Mutational Analysis of an Antibody Fv Designed against Partition Protein C

The target was the bacterial Partition protein C, or possibly a single domain of it. The modelled binding site combined two helical segments with neighbouring strands and loops.

Target sequence: MQNMTLKQLRTTHAVGGLVAAQIIGQGQSFVVTADARTGVRVVLVRNSDGQPRMFSDAETALKLLRNVGFVHVTAELSYWRPEQAEITNKRKAS

Starting Fv: VH: QVQLVQSGAEVKKPGASVKVSCKGSGYTFTSRLMHWVRQAPGQRLEWIGEINLGDDKTKYNQKFKGRVTLTVDISASTAYMELSSLRSEDTAVYYCARFGKTDSSGNPLHIWGQGTLVTVSS VL: DVVMTQSPLSLPVTPGEPASISCRSSQSLLDQLGINLLNWYLQKPGQSPQLLIYGGSNRLSGVPDRFSGSGSGTDFTLKISRVEAEDVGVYYCMQLLSDPSTFGQGTKVEIK

Here is the predicted structure of the unmutated complex.
Amino acid sequence: MQNMTLKQLRTTHAVGGLVAAQIIGQGQSFVVTADARTGVRVVLVRNSDGQPRMFSDAETALKLLRNVGFVHVTAELSYWRPEQAEITNKRKAS
Amino acid sequence: QVQLVQSGAEVKKPGASVKVSCKGSGYTFTSRLMHWVRQAPGQRLEWIGEINLGDDKTKYNQKFKGRVTLTVDISASTAYMELSSLRSEDTAVYYCARFGKTDSSGNPLHIWGQGTLVTVSS
Amino acid sequence: DVVMTQSPLSLPVTPGEPASISCRSSQSLLDQLGINLLNWYLQKPGQSPQLLIYGGSNRLSGVPDRFSGSGSGTDFTLKISRVEAEDVGVYYCMQLLSDPSTFGQGTKVEIK
């Protein structure tokens, strides 16, 4: 799996190099991935430190992908743990 | 069907400014970058800059040295390019273009406006 | 800036004959994913540019099979296997690797 900044994601998409995009739940967050026409899967990383960019909600991740130009996105929810966020919210609201 | 419709031809004197509009149709106007490109008579295409329609961030070709300003009015689905301190060398056809969108078959859609002729003459 | 150099700049061709256009970049356009950040456009007389080939070799849907793109890295070729009258115009390569995006000089294809 290769790393890709937002600039690289935009540029590669602009030349038709990305054929699919995903948001993947991991704990209370999502990461963004895409599939290159060459078969390589990439993960969106922060330019500042090269670590995967974590999204606390799916809407923000989807808005980013739509802004790049994707109109079809797959959500993978197997490891998404929204109940941890719900537990935290209940403790704060008490 | 997405289309880009630009404002009409303009004739300007040196030192004036011009503002070219580019009206998009379709629901996804804010989902991509809008690029601006020009072509002077007999010359190659030249990239002017881009604006991110989702957050208004811009990048400019340094050749224009702060003479160009790109803006967007989301509610009107319209992008604007303003070029100031016009010279005769700025006589060109100016295009707006959207790159990078894919269709349902995975092919990129590249949409160009029809072009706006700006003539700068004394 | 990445410099894009096309040859020839003028290409008169007899209808039905092949045409070949070269585009060379001052640096490799191949990214870490194996994608070439290079597009080919045709600008027909009096029209705005239209995309023909994306990513160096991928033909846009609706573009005839007689158009093909090849090459990688710094050297790219657009071929028209049998030129037709509707193919006249100026062909441009464009790099998307770095800002500012830059175009080749154009290759004017015309019927002789």
């Amino acid at each position: 799996m290769q790393n890709m900044t937002l600039k690289q994601l935009r540029t590669t998409h602009a030349v038709g190099g990305l054929v699919a995009a995903q948001i993947i739940g991991q704990g209370q967050s999502f990461v963004v991935t895409a599939d290159a026409r060459t078969g390589v899967r990439v993960v969106l990383v922060r330019n500042s430190d090269g670590q995967p960019r974590m999204f606390s909600d799916a809407e923000t991740a989807l808005k980013l992908l739509r802004n790049v130009g994707f109109v079809h996105v797959t959500a993978e929810l197997s490891y998404w743990r929204p109940e941890q966020a719900e537990i935290t919210n209940k403790r704060k609201a008490s | 069907q997405v289309q880009l419709v630009q404002s009409g031809a303009e004739v300007k004197k040196p030192g004036a400014s011009v503002k070219v509009s580019c009206k998009g149709s379709g629901y996804t106007f804010t989902s991509r970058l809008m690029h601006w490109v020009r072509q002077a008579p007999g010359q190659r295409l030249e990239w002017i800059g881009e604006i991110n329609l989702g957050d208004d961030k811009t990048k400019y070709n340094q050749k224009f040295k702060g003479r160009v300003t790109l803006t967007v009015d989301i509610s009107a689905s319209t992008a604007y390019m303003e070029l100031s301190s016009l010279r005769s060398e700025d006589t060109a056809v100016y295009y707006c273009a959207r790159f990078g969108k894919t269709d349902s078959s995975g092919n990129p859609l590249h949409i160009w406006g029809q072009g706006t002729l700006v003539t700068v003459s004394s | 800036d990445v410099v894009m150099t096309q040859s020839p700049l003028s290409l008169p061709v007899t209808p039905g004959e092949p045409a070949s256009i070269s585009c060379r970049s001052s640096q490799s356009l191949l990214d870490q994913l194996g994608i070439n950040l290079l597009n080919w456009y045709l600008q027909k007389p009096g029209q705005s540019p239209q995309l023909l080939i994306y990513g160096g070799s991928n033909r846009l849907s609706g573009v005839p099979d007689r158009f093909s793109g090849s090459g990688s890295g710094t050297d790219f070729t657009l071929k028209i296997s049998r030129v037709e009258a509707e193919d006249v115009g100026v062909y441009y390569c464009m790099q998307l690797l770095s800002d500012p995006s830059t175009f080749g000089q154009g290759t004017k294809v015309e019927i002789k």

Antibody residues are marked HC (heavy chain) or LC (light chain) and numbered sequentially along each chain; unmarked residues belong to the target. Initially, the LC surrounded Val15 at the end of one helix, while the HC reached Arg66 and Asn67 on the other. Every structure, and every gain, loss or lack of change, was estimated by computation rather than measured. Each mutant was compared with the parent, the best design at that point.

1. Serine in place of HC Arg32, in CDR-H1, gave a higher predicted affinity. The arginine had only grazed Asn67 and Gly69, and the serine was similarly peripheral to Asn67 and Val68. No new contact explained the gain, although removing a long, charged side chain that did little may have eased the fit. This mutant became the parent.

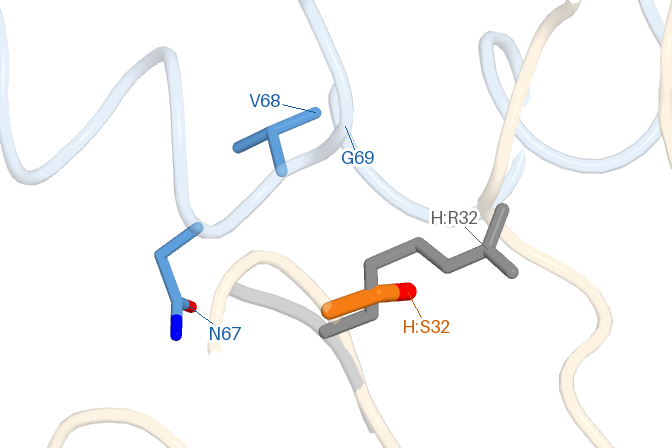
Serine (orange) in place of HC Arg32 (gray), with target residues Asn67, Val68 and Gly69 (blue). Throughout, dashed lines are the polar contacts of just the one model drawn; a bond that most other predictions lack is treated as absent in the text.

2. With phenylalanine in place of HC Ser31, alanine in place of HC Gly54 and lysine in place of LC Gly55, predicted affinity was much lower. In the parent, HC Ser31 rested against Arg66, while the glycines, in CDR-H2 and CDR-L2, lay near Asn67 and Val15 respectively. All three residues grew, making crowding plausible, but the complex could not be modelled reliably enough to locate the cause.

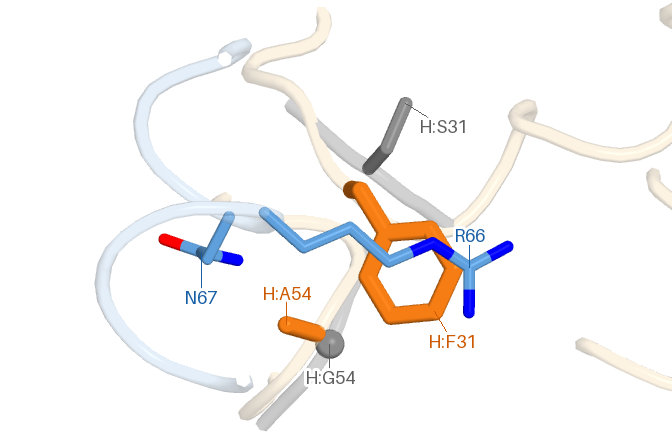
Phenylalanine in place of HC Ser31 and alanine in place of HC Gly54, overlaid on the parent's pose, with Arg66 and Asn67.

3. Glycine in place of HC Ser31, histidine in place of LC Tyr54 and alanine in place of LC Leu60 were together predicted to be helpful. At LC position 54, in the framework, a hydrogen bond to Arg37 gave way to one with the Val15 backbone, which the smaller polar ring may have reached more easily. HC Gly31 only skimmed Arg66 through Gly69, and neither residue at LC position 60 made lasting contact. The effects could not be separated, and all three mutations were retained.

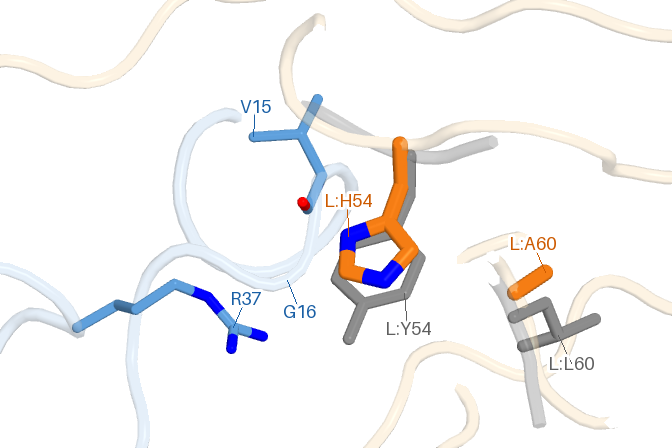
Histidine in place of LC Tyr54 and alanine in place of LC Leu60, with Val15, Gly16 and Arg37.

4. Phenylalanine in place of both HC Gly54 and LC Leu37 lowered the predicted affinity. HC Phe54 lay against Asn67, and LC Phe37, in CDR-L1, added Thr12 to the leucine's contacts with Thr11 and Val15. However, hydrogen bonds were lost from LC Asp31 to Thr12, and from HC His110 and LC Gln32 to the backbones of Ala14 and Asn3 respectively. These losses may have outweighed the added packing.

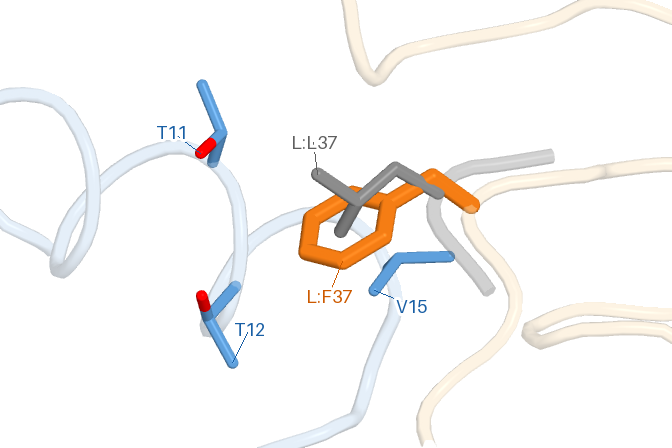
Phenylalanine in place of LC Leu37, with Thr11, Thr12 and Val15.

5. When phenylalanine in place of LC Leu37 was paired with isoleucine in place of LC Asn39, predicted affinity was higher. The ring again covered Thr11, Thr12 and Val15. Further along CDR-L1, the polar asparagine had scarcely reached Ala14 and Val15, whereas isoleucine settled against the valine. LC Leu96 also gained contact with Ala14, and HC Thr102 bonded to the Gly69 backbone. A better hydrophobic enclosure of Val15 may have offset the hydrogen bonds lost by HC Asn52, LC Asp31 and LC Gln32. Both mutations entered the parent.

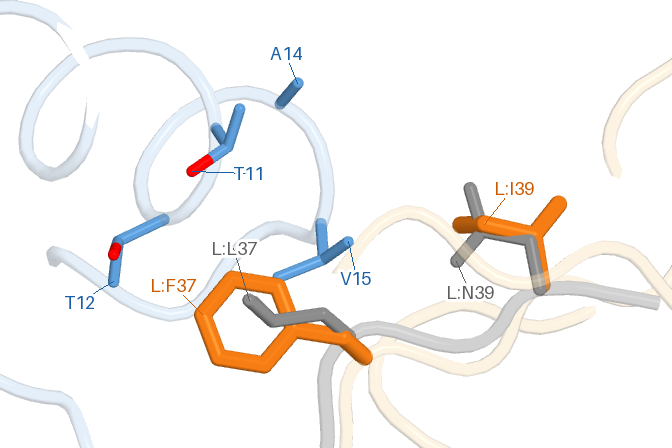
Phenylalanine in place of LC Leu37 and isoleucine in place of LC Asn39, with Thr11, Thr12, Ala14 and Val15.

6. Proline in place of HC Ser104, leucine in place of LC Phe37 and tyrosine in place of LC His54 were jointly predicted to be harmless. The proline, in CDR-H3, lost a backbone hydrogen bond to His72, and the LC reversions gave up contact with Thr11 and the bond to Val15. Hydrogen bonds gained elsewhere, to Arg66, Asn67 and Thr12, possibly compensated. With no net advantage, the parent was kept.

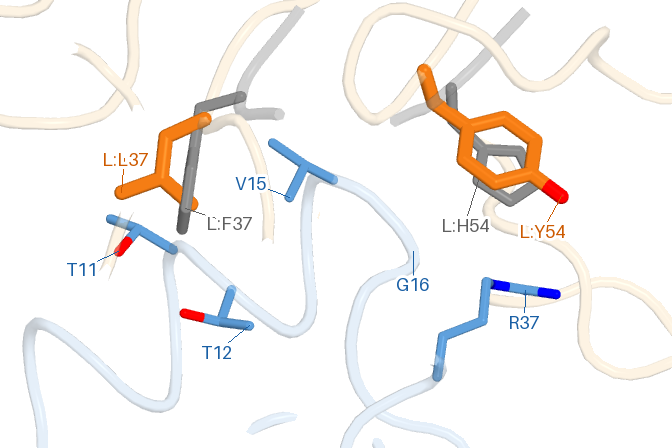
Tyrosine in place of LC His54 and leucine in place of LC Phe37, with Thr11, Thr12, Val15, Gly16 and Arg37.

7. Tyrosine in place of LC Gly55 was, on its own, predicted to be very harmful. The glycine had formed a main-chain hydrogen bond with the Val15 backbone, and the mutant yielded no dependable binding geometry. So close an approach probably left no room for a large side chain, consistent with the lysine-bearing mutant 2.

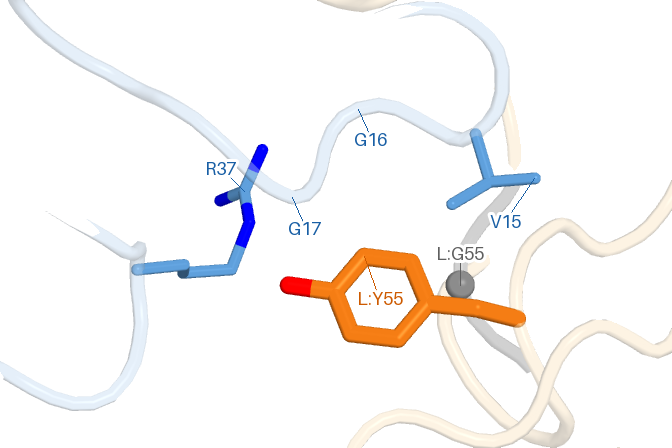
Tyrosine in place of LC Gly55, with Val15, Gly16, Gly17 and Arg37.

8. Tested alone, phenylalanine in place of HC Gly54 left predicted affinity essentially unchanged. The glycine had no persistent contact in this parent, and the ring merely brushed Asn67. This position apparently tolerated bulk here without benefiting from it, and the mutation was not adopted.

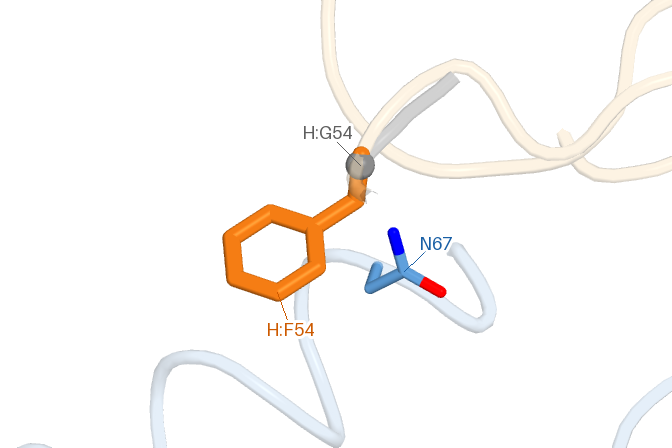
Phenylalanine in place of HC Gly54, with Asn67.

9. Tyrosine in place of HC Gly31, phenylalanine in place of HC His110 and leucine in place of LC Phe37 gave a far lower predicted affinity. HC Tyr31 leaned on Arg66 and Asn67, where the glycine backbone had bonded to Asn67, and LC Leu37 no longer packed against Thr12. HC Phe110, in CDR-H3, lacked the ring nitrogens needed for histidine's hydrogen bond to the Ala14 backbone, and LC Leu96 also lost Ala14. A looser hold there may have mattered despite new hydrogen bonds elsewhere, but no mutation was isolated.

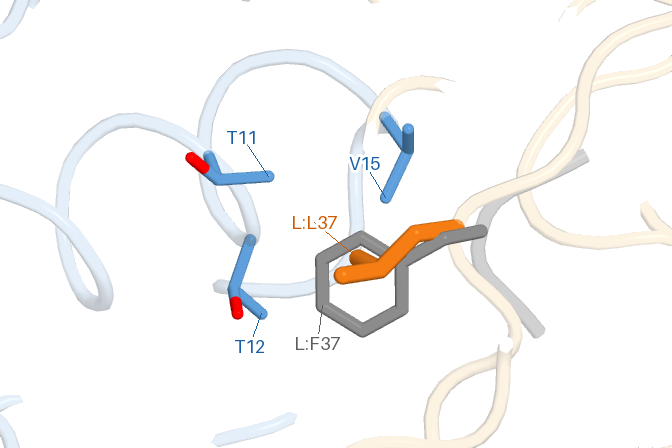
Leucine in place of LC Phe37, with Thr11, Thr12 and Val15.

10. Alanine in place of HC Gly31, with arginine in place of HC Gly100, was predicted to be strongly harmful. The alanine preserved backbone bonding to Asn67, and the arginine, in CDR-H3, touched His13 and Gly69 only lightly, much as glycine had. Apart from LC Asn58 parting from Arg37, the contacts offered little explanation for so large an effect.

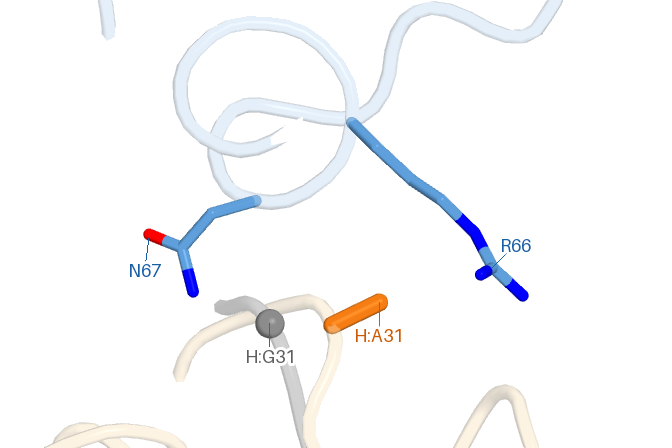
Alanine in place of HC Gly31, with Arg66 and Asn67.

11. For alanine in place of HC Gly100, tryptophan in place of LC Phe37 and isoleucine in place of LC Leu96, predicted affinity was much lower. The original residues had bordered the helix from Thr11 to Val15, with LC Leu96 of CDR-L3 against Ala14 and Val15. Extra bulk or altered branching may have spoiled this fit, although no trustworthy model of the mutant complex emerged.

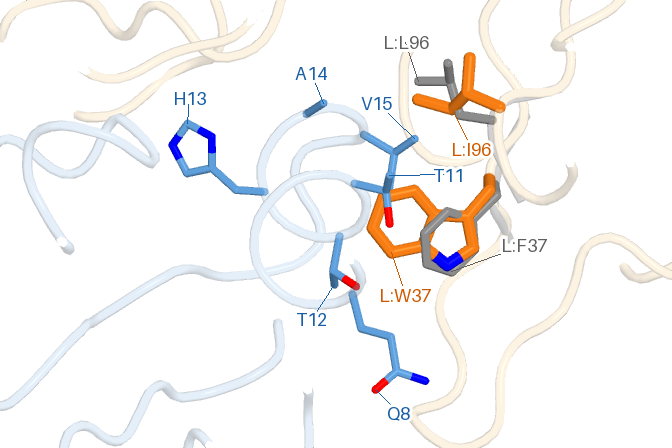
Tryptophan in place of LC Phe37 and isoleucine in place of LC Leu96, overlaid on the parent's pose, with Gln8 and Thr11 through Val15.

12. Proline in place of HC Thr28 and tyrosine in place of HC Asp103 were predicted to be harmful as a pair. The proline, in CDR-H1, met Arg66 more closely than threonine had, while the tyrosine, like the aspartate, stayed at the fringe near Val71. Its CDR-H3 neighbour HC Thr102 lost the hydrogen bond to the Gly69 backbone, which may account for the decline.

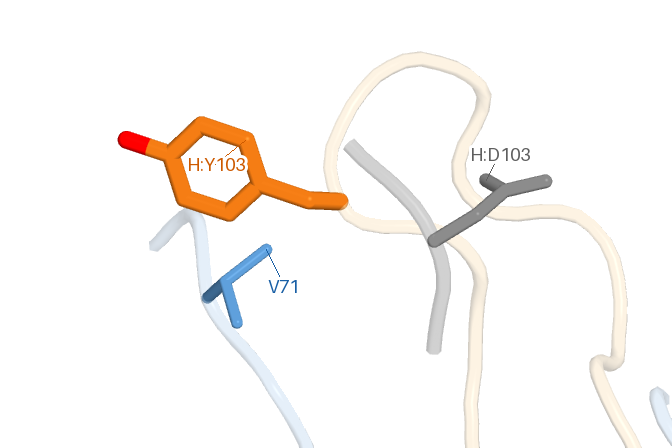
Tyrosine in place of HC Asp103, with Val71.

13. Combining tyrosine in place of HC Pro108, asparagine in place of LC Ile35 and serine in place of LC Leu96 sharply lowered the predicted affinity. HC Pro108 had covered Gly16, LC Ile35 had covered Gly17, and LC Leu96 had met Ala14 and Val15. The mutant could not be placed with confidence, perhaps because bulkier or more polar residues suited this small, largely nonpolar stretch poorly.

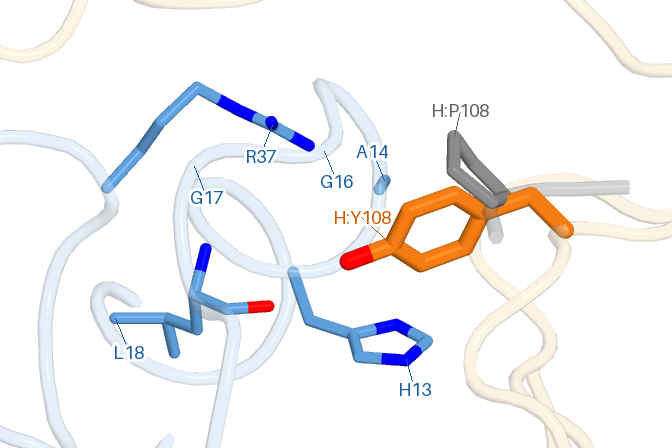
Tyrosine in place of HC Pro108, overlaid on the parent's pose, with His13, Ala14, Gly16, Gly17, Leu18 and Arg37.

14. Tyrosine in place of LC Ile39, with histidine in place of LC Asn58, was predicted to be very harmful. The histidine, in CDR-L2, maintained contact with Arg37, while the tyrosine still met Val15 and added hydrogen bonds to the Ala14 and Val15 backbones. Yet HC His110 and LC Gly55 lost their own bonds to those backbones, and LC Leu96 left Ala14. The larger ring seemed to displace existing interactions, though it was not tested alone.

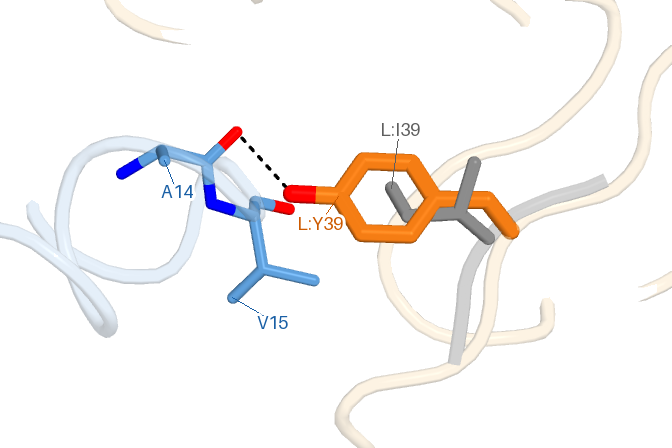
Tyrosine in place of LC Ile39, with Ala14 and Val15.

15. Tyrosine in place of HC Ser32, phenylalanine in place of HC Leu33 and tyrosine in place of LC Leu33 resulted in a much lower predicted affinity. HC Tyr32 stayed marginal to Asn67, and HC Phe33 kept the contact with Arg10. LC Tyr33, in CDR-L1, gained a hydrogen bond to the Asn3 backbone but lost Ala36 and Val40. Leucine may have fitted this hydrophobic strand surface better, although the HC mutations could also have contributed.

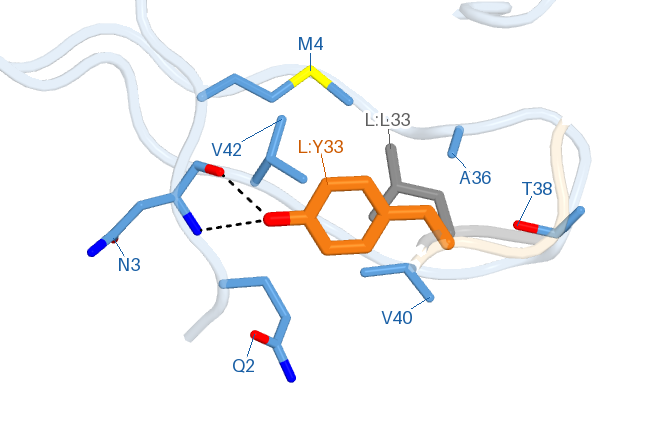
Tyrosine in place of LC Leu33, with Gln2, Asn3, Met4, Ala36, Thr38, Val40 and Val42.

The best design overall was mutant 5, carrying HC Gly31 and HC Ser32 with LC Phe37, LC Ile39, LC His54 and LC Ala60. Its predicted affinity was far higher than that of the starting Fv, and its interface was modelled with moderate confidence.

Final Fv: VH: QVQLVQSGAEVKKPGASVKVSCKGSGYTFTGSLMHWVRQAPGQRLEWIGEINLGDDKTKYNQKFKGRVTLTVDISASTAYMELSSLRSEDTAVYYCARFGKTDSSGNPLHIWGQGTLVTVSS VL: DVVMTQSPLSLPVTPGEPASISCRSSQSLLDQLGINFLIWYLQKPGQSPQLLIHGGSNRASGVPDRFSGSGSGTDFTLKISRVEAEDVGVYYCMQLLSDPSTFGQGTKVEIK

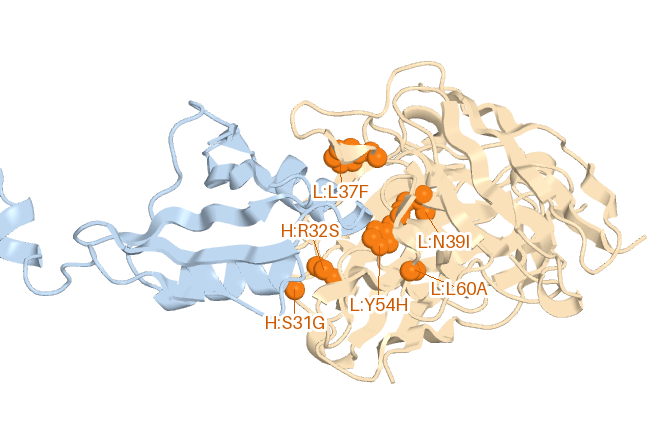
The final complex, with the target in pale blue, the Fv in pale orange and side chains differing from the start as orange spheres.

Taken together, the predictions favored a close, mostly nonpolar enclosure of Thr11 through Gly17, supplied by LC Ile35, LC Phe37, LC Ile39, LC Leu96 and HC Pro108. The target backbone there was held by hydrogen bonds from HC His110, LC His54 and LC Gly55, although leucine at LC position 37 and tyrosine at LC position 54 were tolerated in one combination. The preferred designs also kept aliphatic LC Leu33 against the strands, acidic LC Asp99 opposite Lys7, and small residues at HC positions 31 and 32. The predictions argued most directly against bulk at LC Gly55. On the weaker evidence of combined mutations, they also discouraged enlarging HC Gly100, making the nonpolar enclosure polar, and adding aromatic rings at the expense of existing packing or backbone hydrogen bonds.